# Substitutions in a nanobody against L-rhamnose mutarotase

This site on L-rhamnose mutarotase, from a bacterium of the FCB group, poses a mixed chemical problem. Nonpolar side chains on helices and loops lie among several glutamates and exposed backbone groups. A binder has to cover the greasy surface without stripping water from polar groups that it cannot pair.

Target sequence: MRRVAWQMQVRKDRVEKYKEVHRNVWPELLAVLSKHGWHRYSIFMNKDAMVFGYFETDTDFQTALEGFASEEVTARWSEAVGDLVDIPEGTEPKDIIVELEEVFHLD

Starting nanobody sequence: QLQLVESGGGLVQAGGSLRLSCTASGSALVLGWFRQGPGKEREFVASIDVILGAPYYVDSVKGRFTISRDNAKNTLYLQMNSLKSEDTAVYYCAADRTGRRDKADHWGKGTRVTVSS

All structures and binding effects described here are computed, and none is an experimental measurement. Residues are numbered sequentially along each chain, without an antibody numbering scheme. Every substitution is in the binder, and each mutant is made from and compared with the running best, initially the starting nanobody.

## G99D and R101Q

The mutant combining G99D and R101Q ranks lower than the start. In the starting design, binder G99 forms a backbone-to-backbone hydrogen bond with target K94. Binder R101 lies against target G90, E92 and P93, with hydrogen bonds to the first two. The mutant has no reliable modelled pose. Adding negative charge and removing positive charge near target E92 may be unfavorable, but the two effects cannot be separated.

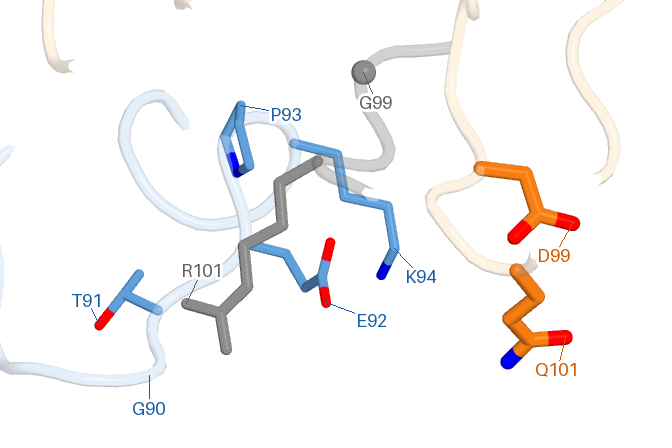
G99D and R101Q overlaid on the earlier pose near target G90 to K94, with old side chains gray, new ones orange and target residues blue. Throughout, dashed lines are the polar contacts of just the one model drawn; the discussion ignores those that don't recur across predictions.

## V50L

V50L is predicted to be beneficial and is carried forward. Leucine keeps valine's contact with target A69, though the backbone hydrogen bond to target S78 goes. Binder L52 gains target I87, while binder S27 loses target S70 and binder I51 loses target A69. The longer side chain may seat the loop differently against the helix, but this exchange of contacts does not clearly explain the gain.

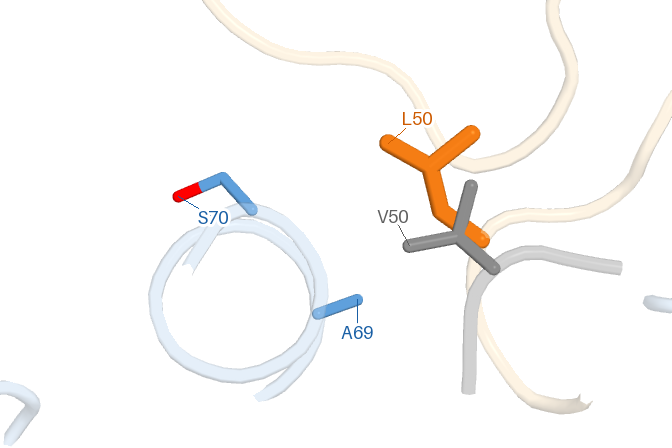
V50L beside target A69 and S70.

## R100L

With R100L, predicted affinity decreases sharply. Binder R100 rests against target K94, whereas the leucine mutant cannot be placed with confidence. Leucine is shorter, branched and uncharged, so arginine's reach or polar tip may help to organize this binder loop. The contact with a lysine does not by itself account for so large a loss.

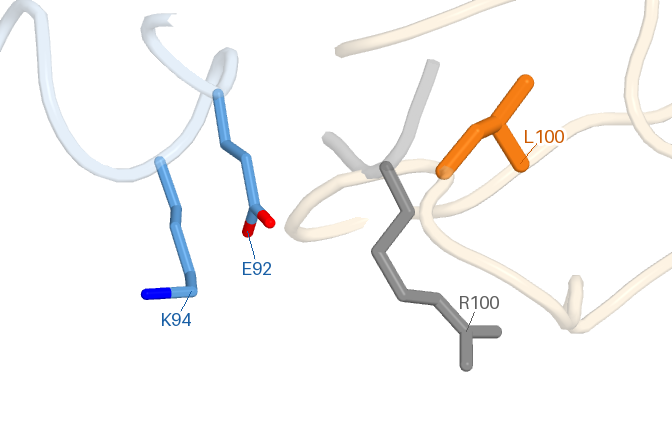
R100L with target E92 and K94.

## L29F and G99Y

Together, L29F and G99Y rank far worse than the running best. Before the change, binder L29 sits against target L65 and E66, and binder G99 bonds to the backbone of target K94. Afterward, the binding geometry is uncertain. Aromatic rings could crowd either location, and neither substitution can be blamed alone.

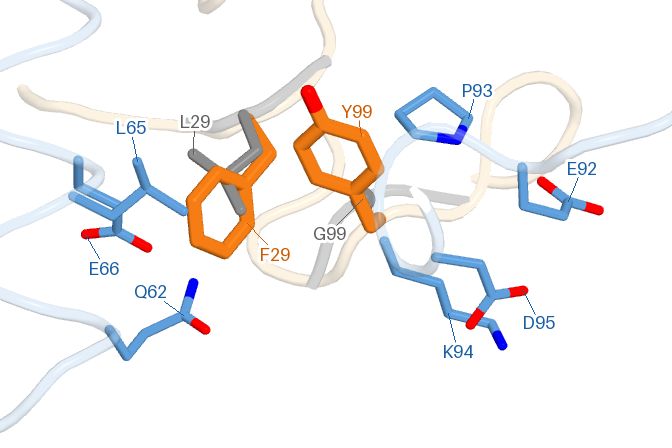
L29F and G99Y superimposed on the earlier pose, near target Q62, L65, E66 and E92 to D95.

## I51V

I51V is predicted to be neutral, and the running best keeps isoleucine. Binder I51 touches target I97 and makes a backbone hydrogen bond to target S78, while valine meets target L65 instead. Binder R69 gains target A75 and binder R101 bonds to the backbone of target G90, but binder L52 leaves target I87. These changes appear to balance, suggesting that either branched nonpolar residue can serve.

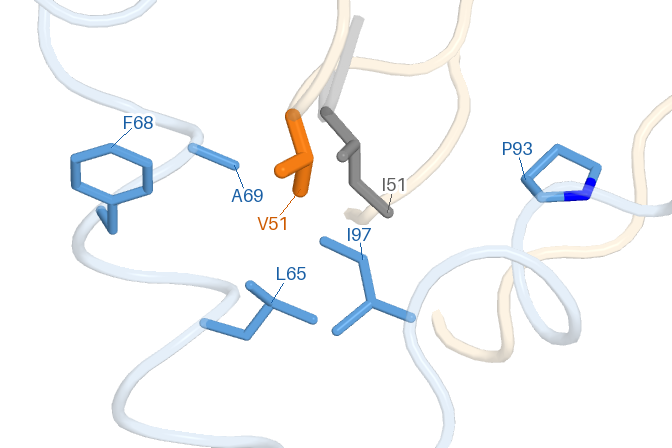
I51V among target L65, F68, A69, P93 and I97.

## R101Y

The R101Y mutant ranks much lower. Arginine extends along target G90, E92 and P93, and its backbone hydrogen-bonds to E92. No dependable pose emerges with tyrosine. A rigid, neutral ring is probably a poor replacement for a flexible, positive side chain beside this acidic loop.

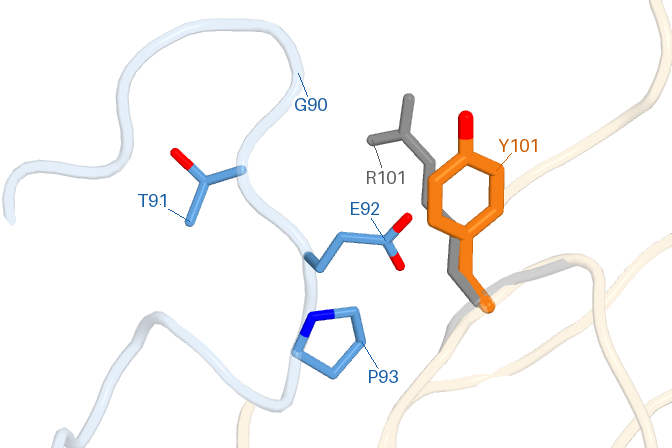
R101Y laid onto the earlier pose beside target G90, T91, E92 and P93.

## L29N and R100D

Pairing L29N with R100D is predicted to be strongly deleterious. Binder L29 normally contacts target L65 and E66, and binder R100 contacts target K94, but the mutant's contacts cannot be assigned reliably. Asparagine offers less nonpolar surface, and aspartate reverses a charge facing an acidic site. Either could contribute, and R100L has already shown that replacing this arginine can be costly.

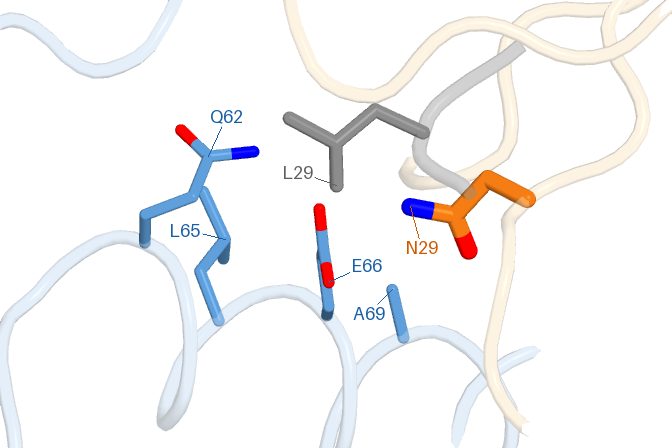
L29N overlaid on the earlier pose, with target Q62, L65, E66 and A69.

## D49F

D49F ranks worse than the running best. Aspartate lies against target P93, whereas phenylalanine finds no lasting partner and the binder shifts. Binder L52 loses target I87 and I96, and binder R100 loses target K94. Aromatic rings often stack well on proline, but this one does not do so in the model, so added hydrophobicity alone seems insufficient.

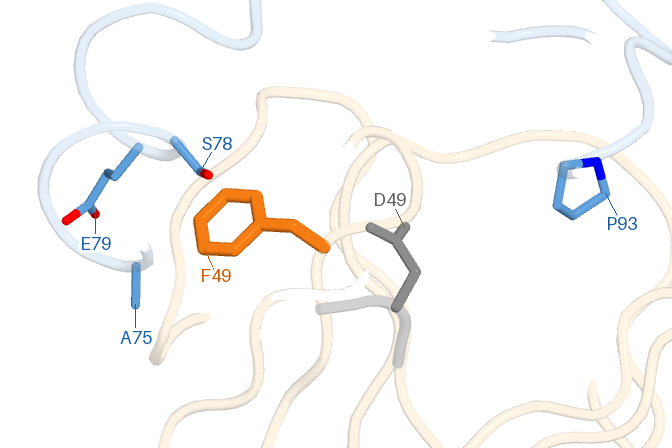
D49F with target A75, S78, E79 and P93.

## P55K

Predicted affinity increases greatly with P55K, which joins V50L in the running best. Neither proline nor lysine makes a persistent contact with the target. However, neighboring binder Y56 gains a hydrogen bond to the backbone of target T91. Binder I51 settles against target L65 and A69 and gives up its bond to target S78, while binder L52 loses target I87 and I96.

The benefit is therefore likely to be indirect. Removing proline's backbone restraint may let nearby residues fit better, and the added positive charge may suit the acidic surface at a distance.

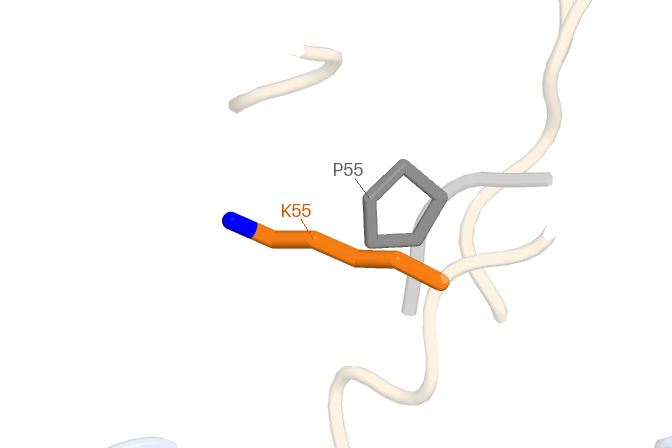
P55K, with no target residue near enough to be drawn.

## L29Q

L29Q ranks lower. Leucine's contacts with target L65 and E66 give way to a glancing approach to target Q62 and E66. Binder L52 regains target I96, but binder R101 loses target G90. This single substitution suggests that the helix face favors a nonpolar side chain over an amide of similar size.

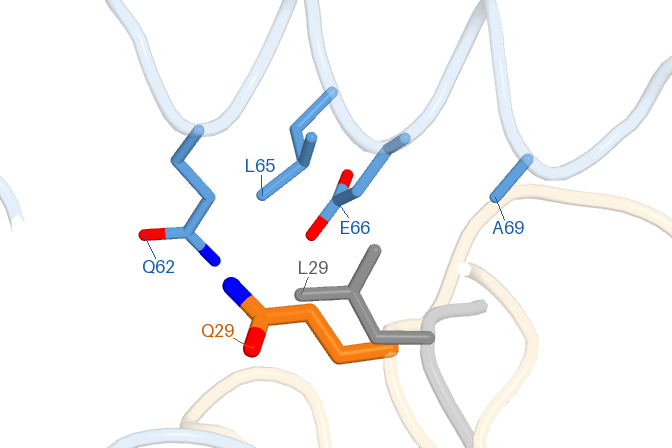
L29Q facing target Q62, L65, E66 and A69.

## Y56V

A large drop in predicted affinity follows Y56V. Tyrosine hydrogen-bonds to the backbone of target T91 and leans on target P93, while valine holds no steady contact. Binder L50 gains target A69, and binder R101 loses target G90. Valine has no hydroxyl and is probably too short to reach the target loop.

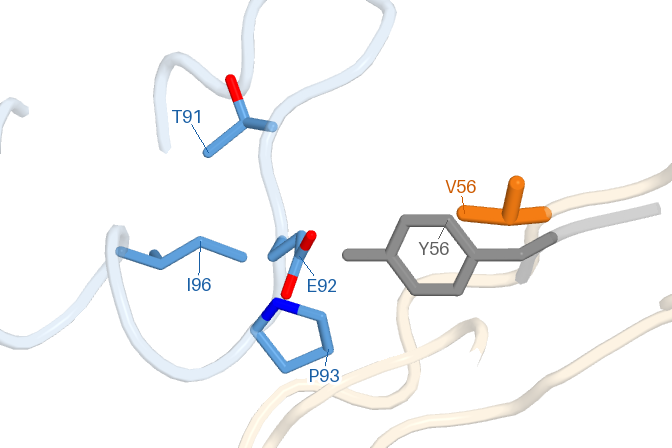
Y56V near target T91, E92, P93 and I96.

## L50G and R101G

The double mutant L50G and R101G ranks far lower, and it adopts a different pose. Binder L50 only grazes target A69 and T74, and glycine there only grazes target P93 and I96. At binder position 101, the contacts with target G90, E92 and P93 all disappear. Losing arginine is a plausible cause, though both glycines remove surface and loosen the backbone, and their shares are unknown.

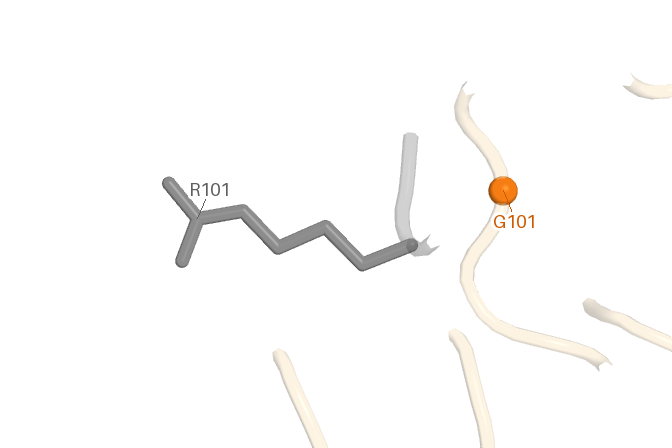
R101G with the old binder laid onto the new pose and no target residue close enough to show.

## D49W and R101K

D49W with R101K ranks higher, and both substitutions enter the running best. Where aspartate meets only target P93, tryptophan covers target P93, I96 and I97. Lysine preserves arginine's charge, its contacts with target G90 and E92, and the backbone hydrogen bond to E92, but leaves target P93. Binder V30 and Y56 also lose that proline, binder Y56 gains target G90, and binder N71 loses target E72.

The indole appears to take over a nonpolar patch that the smaller ring of D49F does not engage. That reading is tentative, because tryptophan is not tested alone and the phenylalanine mutant lacks P55K.

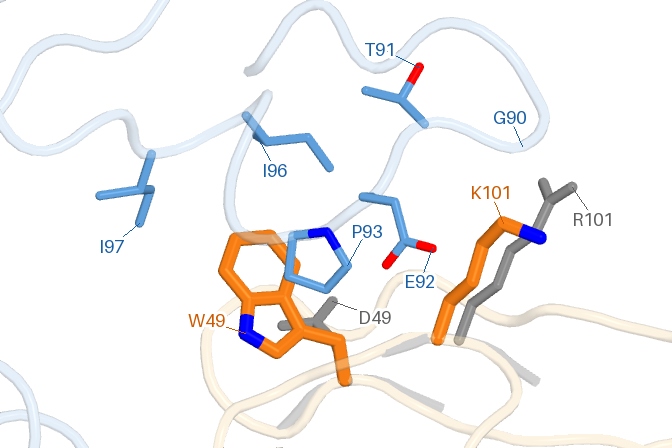
D49W and R101K with target G90 to P93, I96 and I97.

## K101N

K101N is predicted to be highly deleterious. Asparagine still touches target E92, but lysine's backbone hydrogen bond to that residue and its contact with target G90 are gone. Binder Y56 recovers target P93, apparently without making up the difference. As with the other neutral replacements here, the result points to a need for length and positive charge.

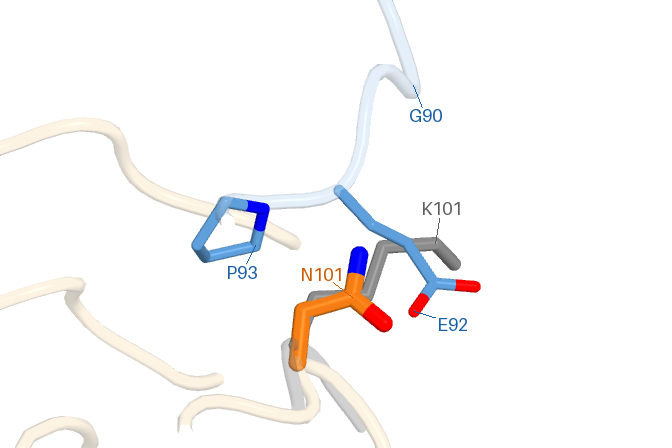
K101N beside target G90, E92 and P93.

## S27G

S27G leaves the ranking essentially unchanged, so serine stays. Serine touches and hydrogen-bonds to target E66, which glycine only brushes. Binder V30 and Y56 gain target P93 and binder I51 gains target F68, while binder L52 loses target I97 and binder Y56 loses target G90. The hydrogen bond may be worth little in competition with water, or the new contacts may offset its loss.

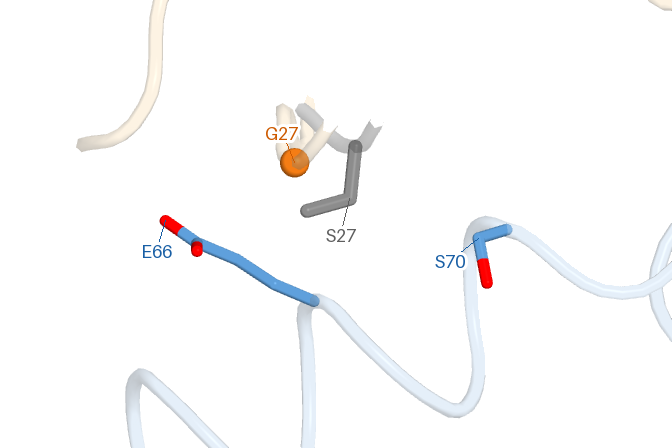
S27G next to target E66 and S70.

## G99F

G99F ranks much worse than the running best. Glycine makes only faint contact with target E92 and P93, while phenylalanine presses against target L65, P93 and K94. Binder Y56 also gains target P93. However, binder K101 loses its backbone hydrogen bond to target E92, and binder L52 loses target I97. The ring may distort a loop that relies on glycine's small size and flexibility, which would also fit the mutants containing G99D and G99Y.

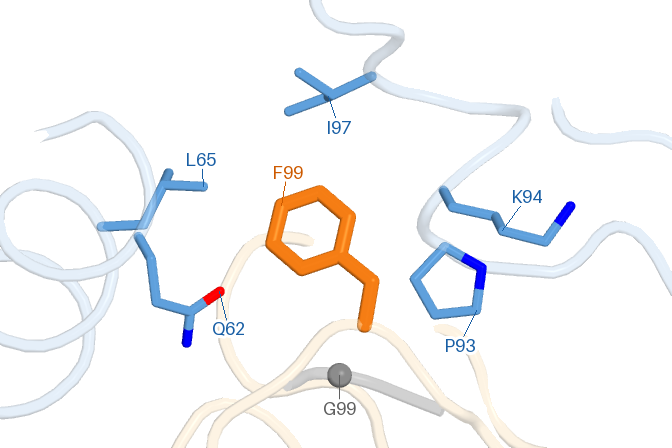
G99F among target Q62, L65, P93, K94 and I97.

## Y56I

Predicted affinity decreases steeply with Y56I. Tyrosine lies against target G90 and T91 and bonds to the T91 backbone, whereas isoleucine keeps no stable contact. New hydrogen bonds link binder N71 and G99 to the backbones of target E71 and K94, respectively. Meanwhile, binder K62 loses its salt bridge to target E89, binder L52 loses target I97, and binder N71 loses target A75. As with valine, a branched aliphatic side chain seems unable to replace the ring and hydroxyl.

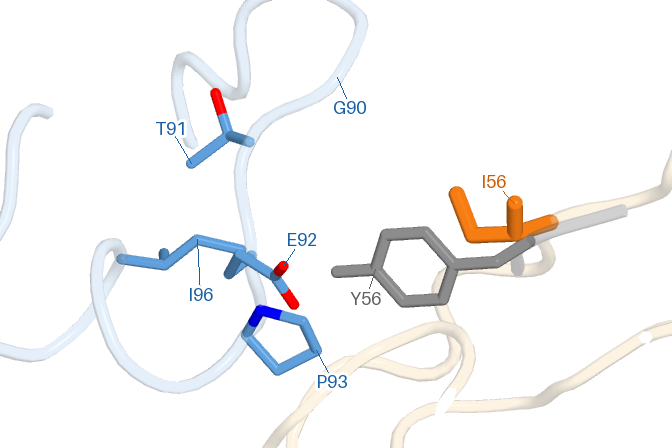
Y56I near target G90 to P93 and I96.

## The design with D49W, V50L, P55K and R101K

The best design overall carries D49W, V50L, P55K and R101K. It ranks far higher than the start, and its interface is predicted with confidence.

Final sequence: QLQLVESGGGLVQAGGSLRLSCTASGSALVLGWFRQGPGKEREFVASIWLILGAKYYVDSVKGRFTISRDNAKNTLYLQMNSLKSEDTAVYYCAADRTGRKDKADHWGKGTRVTVSS

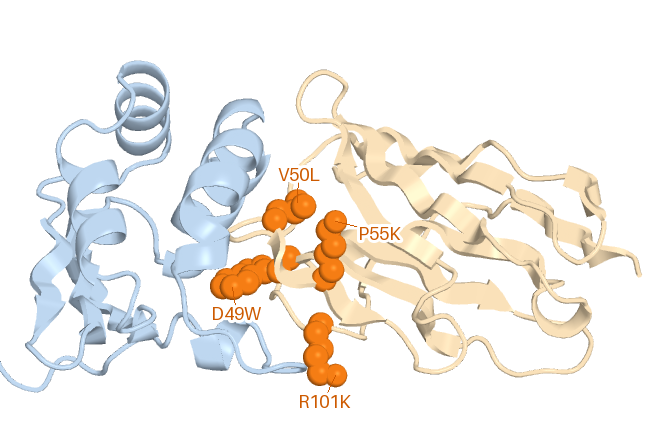
The whole final complex, with the target pale blue, the binder pale orange and side chains that differ from the start as orange spheres.

## What the target wants from a binder

The predictions favor a binder that holds the target segment from E89 to I97 with both polar and nonpolar groups. Tyrosine at binder position 56 reaches the backbone of target T91, and lysine or arginine at binder position 101 lies along target E92. Binder W49, favored in combination with K101, covers target P93, I96 and I97. Supporting these contacts, the preferred binder residues are glycine at 99, arginine at 100, leucine over valine at 50 and, by a wide margin, lysine over proline at 55.

Against the target helix bearing L65 and A69, the predictions favor leucine at binder position 29 and accept isoleucine or valine at 51, with serine or glycine at 27. Salt bridges from binder R97 to target E66 and from binder K62 to target E89 are modelled but untested by substitution, as is the possible repulsion between binder D102 and target E92.

The binder changes to avoid, on these predictions, are neutral residues at 101, branched aliphatic residues at 56, amides at 29, leucine or aspartate at 100, and bulk at 99. Extra nonpolar surface is not favored for its own sake: phenylalanine ranks lower at 49, where it finds no partner, and at 99, where it adds contacts as a nearby backbone hydrogen bond is lost.